# An antibody meets the manganese transport regulator

Let's begin with a histidine at the end of a helix, with an antibody's tryptophan and tyrosine resting against it. It belongs to our target, the manganese transport regulator from Bacillales.

Here is the target: MKHVIPISSKRYILEIYLLQEAHGHATISGIAKVLRVTVSAASKMAGKLKTDGYIHFQPYGTVTLTKAGLEIAKKLFQDHQVLMEFYQIIGVEEKLIKKKVREVEMHIGTEVVFKIKSFIENHKKNA

And here is the starting antibody Fv: VH: QVQLVQSGAEVKKPGASVKVSCKASGYTFDYVSINWMRQAPGQGLEWMGWIYAYTDDTKYADKFQGRVTFTLDTSISTAYMELSRLRSDDTAVYYCARPNFNGGIPLAYWGQGTLVTVSS VL: DVVMTQSPLSLPVTLGQPASISCRSSQSLVDSNGNSRLHWYLQKPGQSPQLLIYKVSNRYSGVPDRFSGSGSGTDFTLKISRVEAEDVGVYYCMQSIEETSTFGQGTKLEIK

Predicted starting complex, target first:
């Protein structure tokens, strides 16, 4: 309870990371588009994330992760990549993998992802 | 190792179109932007724009708006740049490049370049 | 659009001597984290550009420590403490503060 970051906050932090790190820019409209929410909802959540210390945000400007936000985002992205690779290995159809990973990644838990990572590493050695 | 391998040199006549490919190897293509640049002989680098599969968005530099189109085929990890209504001053080496996905490191990986020559 | 202005455009240098290249932007490159989105590239003869320094002062992997960057806001400098033969080429600054990117004109470094 004391260390739990809300799932909605984790989702935003990861998506801001993907936009910022892979594309170079995260904006409220871009975040709203990726998450399929209204610009108003994205703006409200960005305000909360700023107050919680995970992002820097100016209205109508770029959104960037703080050091704290970036640390959370990197862990979430590592888990995301493990799950992406796992689904590929077990034969999930390529066009579905991202969707299916997004459905579980915030719920599955770090301990389970760690076990999956170990499985993948052993699979690569034996292939 | 991330590599960007571009299609071979092209010779075109004025008024034609050219389509340059940029194939990425060793990673999934979905989460990075692909940027396109060009460099005319003896001249500096000129940014043409980017395509970003994750948001399904493109951005074109104003100079190329209406003449350039970026597309992707994510199933083969390949980006394409098509430039239409070619003129002799479009003769240049065309490059694709992408960020290193960690720490906001822009344009860390570059293709080898594709020479496009436009002559009558 | 952000205009990037480099000086000098031509830089003849004696081997083993220092070199300094200036880059100025038409507007601030500071992002909401306080980082300046200014980067340096080297294009060696016959090669694709390669990243040297990102966000002003961070050396990219494999870049020798004789390369350093400094500056903030609108004024930036790339320094080479001791120029070596493999440093010959054209140096570009590039900004990434907005959805569009722009390069400086380039500084051609040559050995005298």
């Amino acid at each position: 309870m004391k260390h739990v970051i809300p799932i909605s906050s984790k989702r935003y932090i990861l998506e801001i990371y993907l936009l910022q790190e892979a594309h170079g820019h995260a904006t409220i409209s871009g975040i709203a588009k990726v998450l399929r929410v209204t610009v108003s909802a994205a703006s409200k959540m960005a305000g909360k994330l700023k107050t919680d210390g995970y992002i820097h945000f100016q209205p109508y400007g770029t959104v960037t992760l703080t050091k704290a936000g970036l640390e959370i985002a990197k862990k979430l992205f590592q888990d995301h990549q493990v799950l992406m690779e796992f689904y590929q290995i077990i034969g999930v159809e390529e066009k579905l993998i991202k969707k299916k990973v997004r459905e579980v990644e915030m719920h599955i838990g770090t301990e389970v992802v760690f076990k999956i990572k170990s499985f993948i590493e052993n699979h690569k050695k034996n292939a | 190792q991330v590599q960007l391998v571009q299609s071979g040199a092209e010779v075109k006549k004025p008024g034609a179109s050219v389509k340059v490919s940029c194939k990425a190897s060793g990673y999934t293509f979905d989460y990075v932007s692909i940027n396109w640049m060009r460099q005319a002989p003896g001249q500096g680098l000129e940014w043409m724009g980017w395509i970003y599969a994750y948001t399904d968005d493109t951005k074109y530099a104003d100079k190329f708006q209406g003449r350039v189109t970026f597309t992707l085929d994510t199933s083969i990890s390949t980006a394409y740049m098509e430039l239409s209504r070619l003129r002799s001053d479009d003769t240049a080496v065309y490059y694709c490049a992408r960020p290193n996905f960690n720490g906001g490191i822009p344009l860390a990986y570059w293709g080898q370049g594709t020479l496009v020559t436009v002559s009558s | 659009d952000v205009v990037m202005t480099q000086s000098p455009l031509s830089l003849p240098v004696t081997l083993g001597q220092p070199a300094s290249i200036s880059c100025r932007s038409s507007q601030s490159l500071v992002d909401s984290n306080g980082n300046s989105r200014l980067h340096w590239y080297l294009q060696k003869p016959g090669q694709s550009p390669q990243l040297l320094i990102y966000k002003v002062s961070n050396r990219y992997s494999g870049v020798p420590d004789r390369f350093s960057g400094s500056g903030s806001g609108t004024d930036f400098t790339l320094k080479i403490s001791r120029v070596e033969a493999e440093d010959v080429g054209v140096y570009y600054c590039m900004q990434s503060i907005e959805e569009t990117s722009t390069f400086g004109q380039g500084t051609k470094l040559e050995i005298k």

Every structure and outcome here is a computed prediction, plausible but not verified by measurement. Antibody residues are labelled heavy or light and numbered sequentially along each chain; unlabelled residues are the target's.

Our histidine is His23. The heavy chain covers its helix, while the light chain reaches the loops around His25, His56 and Thr64. Each mutant is built from the best design so far and compared with it.

## The flanks of the site

We open with heavy p.Tyr31Arg, heavy p.Asp57Glu and light p.Asn33Arg. Predicted affinity falls sharply. Originally, heavy Tyr31 hydrogen-bonds to His80, heavy Asp57 pairs with Lys33, and light Asn33 bonds to His56, Thr64 and the Leu65 backbone. The mutant cannot be placed reliably on the target, so we have no new contacts to explain the loss.

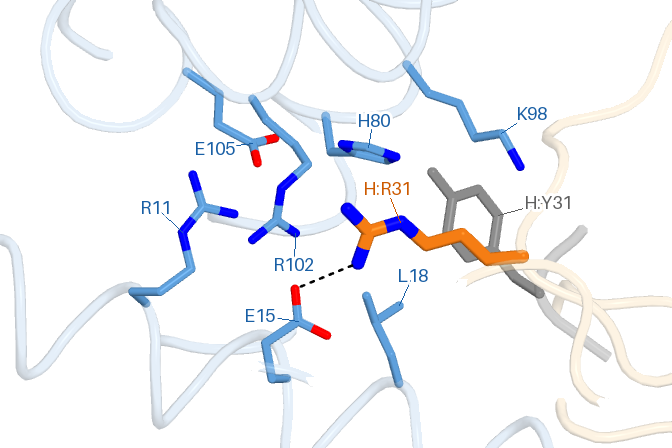
Heavy p.Tyr31Arg near His80 and Lys98, with the old side chain gray, the new one orange and target residues blue. In every panel, a dashed line is a polar contact in that particular model; the text follows the consensus of the predictions, so the two can differ.

Now take light p.Asn33Gly alone. Introducing it raises predicted affinity, and we keep it. The asparagine's hydrogen bonds give way to one from the glycine backbone to Thr64. Perhaps glycine, small and flexible, lets this loop settle against the target with less strain.

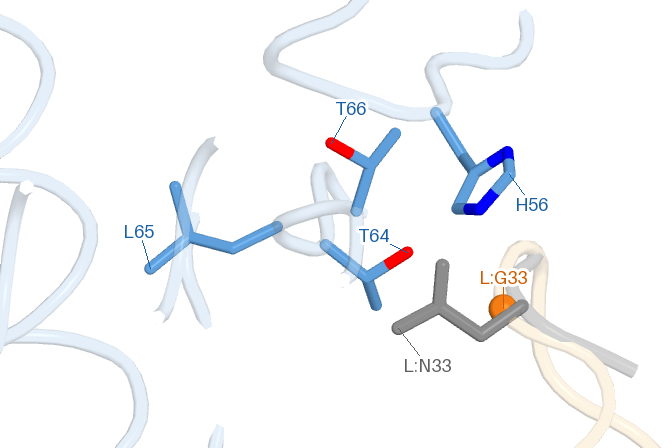
Light p.Asn33Gly beside His56, Thr64 and Leu65.

## Around the His23 helix

With heavy p.Tyr52Leu and p.Gly103Asp, the modelled hold is stronger, and both edits go forward. Heavy Leu52 touches His23 but gives up the tyrosine's contact with Leu19. Heavy Asp103 preserves a backbone bond to Glu21, although it brings like charges together. Light Glu99 gains a hydrogen bond to His23, which may help; the edited residues' own contacts don't explain the gain.

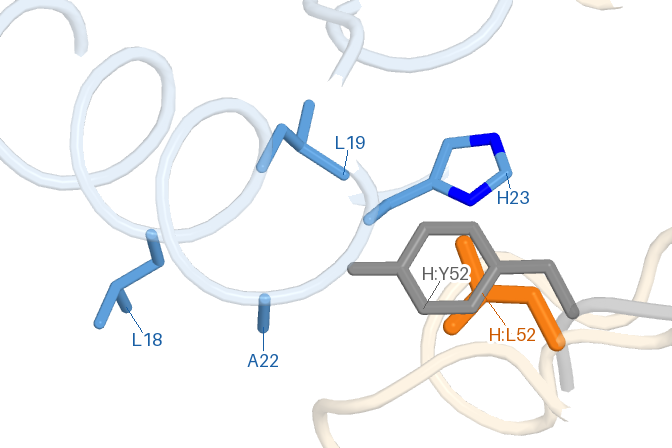
Heavy p.Tyr52Leu beside Leu19 and His23.

Following heavy p.Tyr31Ile, p.Val32Ile and p.Asp103Thr, computed affinity decreases. Heavy Ile32 reaches beyond Ala22 to Leu18, Glu21 and Phe77, but heavy Ile31 loses the His80 bond, and heavy Thr103 only grazes Glu21. The antibody shifts and sheds contacts with His23. The added packing apparently cannot cover those losses.

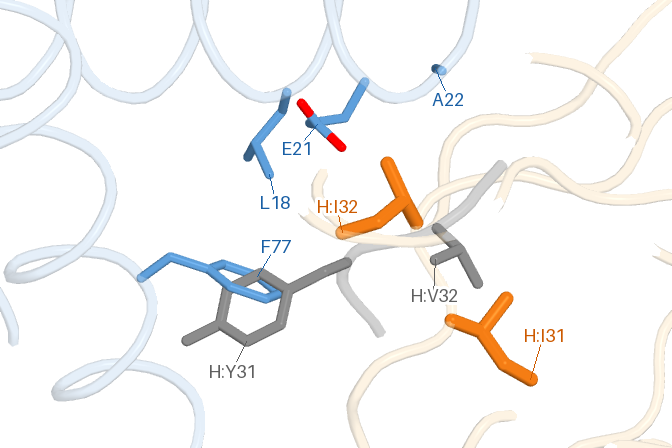
Heavy p.Val32Ile and p.Tyr31Ile near Leu18, Ala22 and Phe77, with the old binder laid onto the new pose.

## The edges at His56 and His80

What about going back, with light p.Gly33Asn? Restoring asparagine lowers predicted affinity. Bonds to His56 and the Leu65 backbone return, replacing the glycine's backbone bond to Thor64. Notice that the comparison agrees in both directions: more hydrogen bonds need not make a better interface.

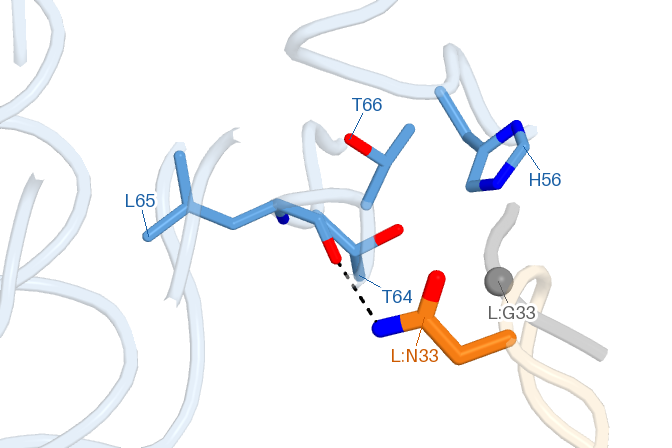
Light p.Gly33Asn beside His56, Thr64 and Leu65.

In the mutant carrying heavy p.Tyr31Phe and p.Tyr54Phe, the expected hold is weaker. Both rings still find packing, but removing their hydroxyls costs heavy 31 its bond to His80 and heavy 54 its bonds to Glu15 and Arg102. A new backbone bond to Lys98 seems insufficient compensation. Probably at least one hydroxyl matters, though we can't say which.

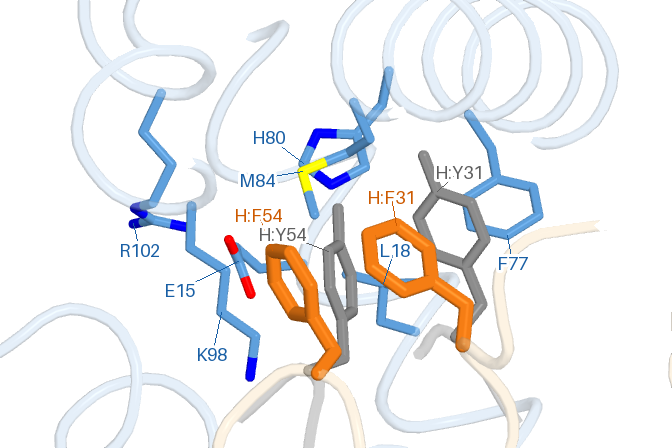
Heavy p.Tyr54Phe and p.Tyr31Phe among Glu15, His80 and Arg102, with the old binder laid onto the new pose.

## Heavy CDR3 and the neighbouring light loops

After heavy p.Asn102Gly and p.Ile105Gly, predicted affinity is about the same, so we don't adopt this mutant. Neither original residue makes much contact. Heavy Gly102 adds a backbone bond to Glu21 and heavy Gly105 brushes the helix end, while contacts with His23 and Leu19 disappear elsewhere. The changes may simply cancel.

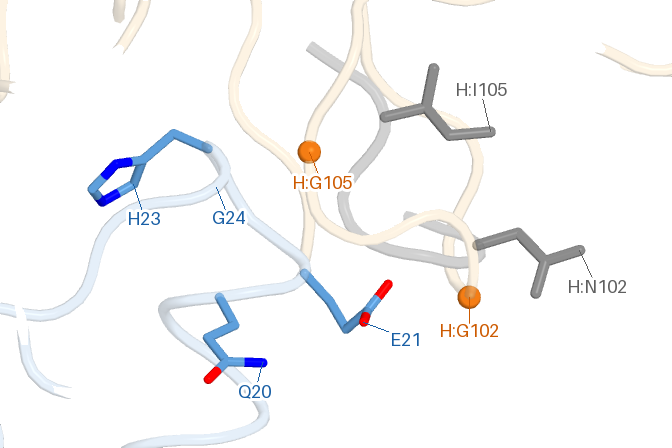
Heavy p.Ile105Gly and p.Asn102Gly near Gln20, Glu21, His23 and Gly24.

Introducing heavy p.Phe101Tyr with light p.Val30Leu and p.Ile97Val greatly reduces computed affinity. Both light positions have little or no contact, before or after. Heavy Phe101, however, nestles among Leu18, Glu21, Ala22 and Phe77, and tyrosine retains only Glu21. A hydroxyl plausibly fits this largely nonpolar patch poorly, although that edit isn't tested alone.

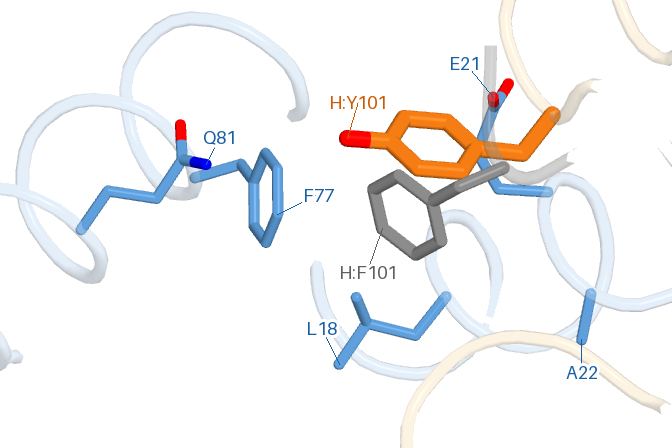
Heavy p.Phe101Tyr with Leu18, Glu21, Ala22 and Phe77.

With light p.Asp31Leu, the modelled grip is weaker. The aspartate merely skims Thr62 and Thr64, whereas leucine leans against His25 and Thr62. Yet across the interface, heavy Ser33 lets go of His23 and heavy Tyr54 leaves Leu19. Local packing may come at the expense of the overall fit.

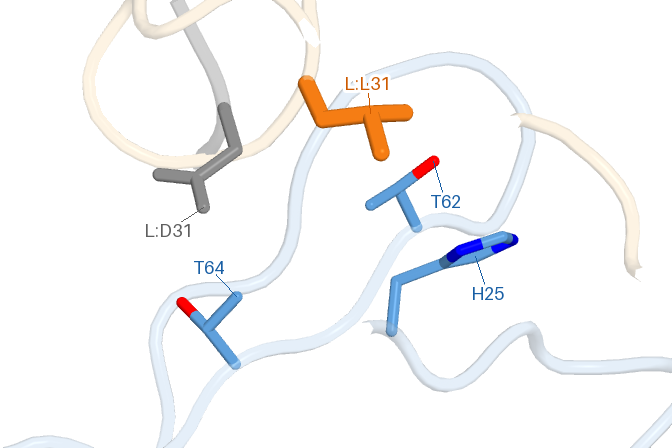
Light p.Asp31Leu beside His25, Thr62 and Thr64.

Now combine heavy p.Pro99Ser and light p.Gly33Glu. Predicted affinity drops steeply. Heavy 99 trades packing against Ala22 and His23 for a bond to the Ala22 backbone. Light Glu33 loses the Thr64 bond and hardly reaches Leu65. Either change could be responsible.

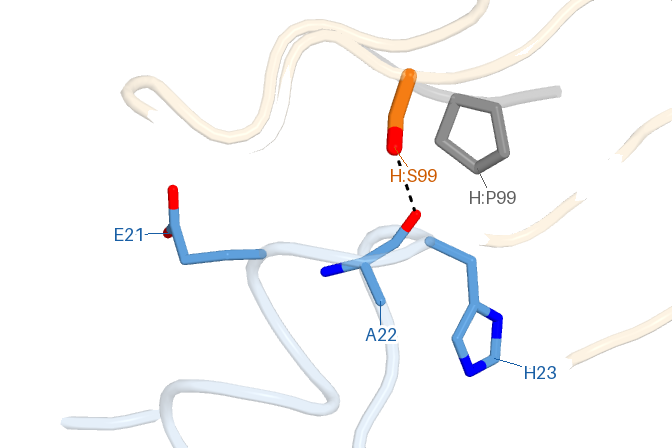
Heavy p.Pro99Ser beside Glu21, Ala22 and His23.

Putting in heavy p.Phe101Lys and light p.Arg37Phe cuts expected affinity severely. The lysine abandons the phenylalanine's patch, keeping only a glancing contact with Glu21 despite their opposite charges. Light Phe37 lies against Gly24 and His25 but cannot supply arginine's hydrogen bond to the Gly24 backbone. Both losses plausibly contribute.

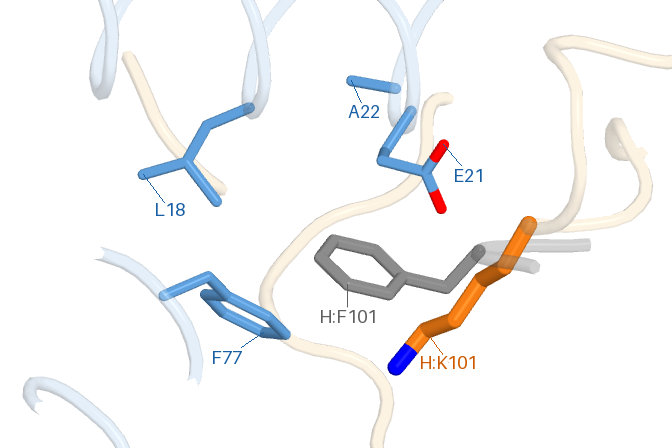
Heavy p.Phe101Lys with Leu18, Glu21, Ala22 and Phe77.

## The helix face at Leu19

In the mutant with heavy p.Leu52Tyr, p.Asn102Gly and p.Ile105Gly, the predicted hold is stronger, and we carry all three forward. Heavy Tyr52 spans Leu19 and His23, where leucine reaches only His23. The glycines touch lightly, heavy Phe101 adds Tyr17, and heavy Asp103's charge no longer crowds Glu21.

Remember that the glycine pair alone makes little difference. That points to tyrosine as the useful addition in this setting, perhaps because its ring covers more of the helix.

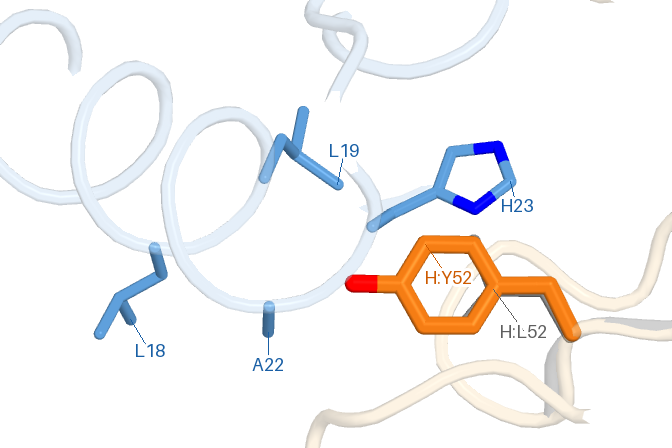
Heavy p.Leu52Tyr beside Leu19 and His23.

## Light CDR1 and the heavy contacts at Ala22

Following light p.Ser32Phe and p.Ser96Asn, computed affinity decreases. Light Phe32 rests on His56 and Gln58 but forfeits serine's bonds to Thr64 and the Thr62 backbone. Light Asn96 gains a backbone bond to His25, while heavy Asp57 loses its salt bridge to Lys33. The lost polar contacts may outweigh the gains.

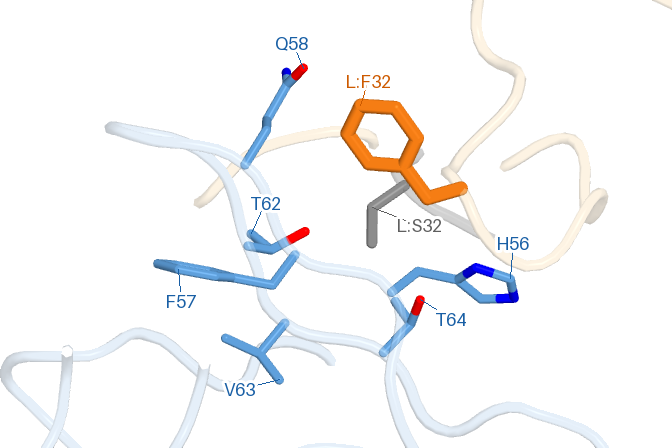
Light p.Ser32Phe among His56, Gln58, Thr62 and Thr64.

Introducing heavy p.Asp30Ser, heavy p.Ser33Asp and light p.Gly33Leu lowers predicted affinity by a wide margin. Heavy 30 has little contact to lose. Heavy Asp33 still touches His23 but lacks serine's bonds to it and to Ala22, and light Leu33 loses the Thr64 bond. The antibody shifts, possibly because both chains lose an anchor.

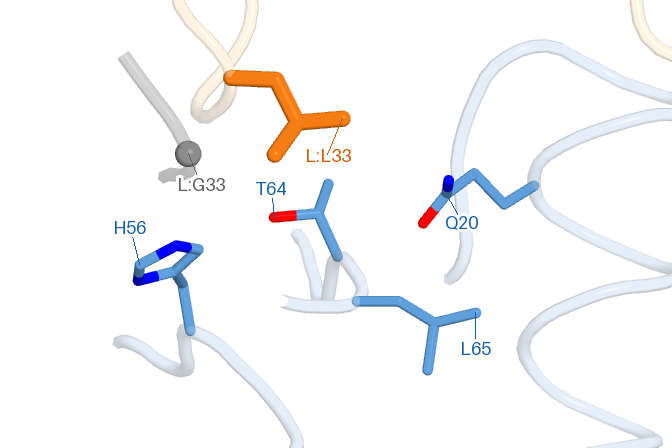
Light p.Gly33Leu near Gln20, His56, Thr64 and Leu65.

With heavy p.Phe101Trp and light p.Ser32Phe, the modelled hold is far weaker. Tryptophan keeps most of heavy Phe101's neighbours but misses Tyr17, and light Phe32 again gives up the bonds to Thr62 and Thr64. The larger ring at heavy 101 may fit awkwardly, but the contacts don't fully explain so large a drop.

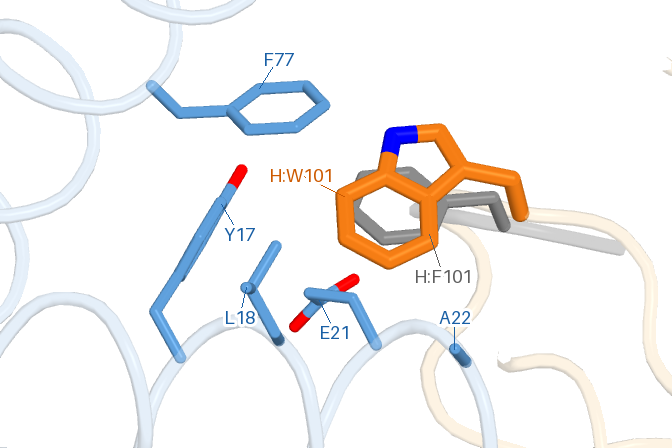
Heavy p.Phe101Trp with Tyr17, Leu18, Glu21, Ala22 and Phe77.

## The whole interface

Our best design carries light p.Asn33Gly and heavy p.Asn102Gly, p.Gly103Asp and p.Ile105Gly, with heavy Tyr52 restored. It is predicted to bind far better than the start, and its interface is modelled with confidence.

Here is its sequence: VH: QVQLVQSGAEVKKPGASVKVSCKASGYTFDYVSINWMRQAPGQGLEWMGWIYAYTDDTKYADKFQGRVTFTLDTSISTAYMELSRLRSDDTAVYYCARPNFGDGGPLAYWGQGTLVTVSS VL: DVVMTQSPLSLPVTLGQPASISCRSSQSLVDSGGNSRLHWYLQKPGQSPQLLIYKVSNRYSGVPDRFSGSGSGTDFTLKISRVEAEDVGVYYCMQSIEETSTFGQGTKLEIK

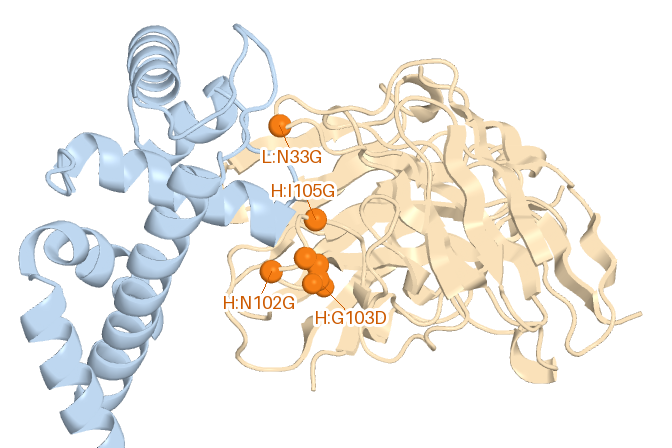
The final complex, with the target pale blue, the binder pale orange and side chains that differ from the start as orange spheres.

So what does this target want? Along the helix, the predictions favor phenylalanine at heavy 101 against Leu18, Ala22 and Phe77, tyrosine at heavy 52 across Leu19 and His23, and a small serine at heavy 33 bonding to Ala22 and His23. Heavy Trp50 and Pro99 add packing, while the heavy CDR3 backbone bonds to Glu21.

Around that core, they favor polar partners: tyrosines at heavy 31 and 54 for His80 and Glu15, heavy Asp57 for Lys33, and light Arg37 for the Gly24 backbone. Beside Thr64, they favor small residues, light Ser32 and Gly33.

They argue against bulky replacements at light 31 through 33, stripping both hydroxyls from heavy 31 and 54, and adding polarity, charge or size at heavy 101. Most of these preferences are inferred from combined edits; the one most directly supported is glycine at light 33.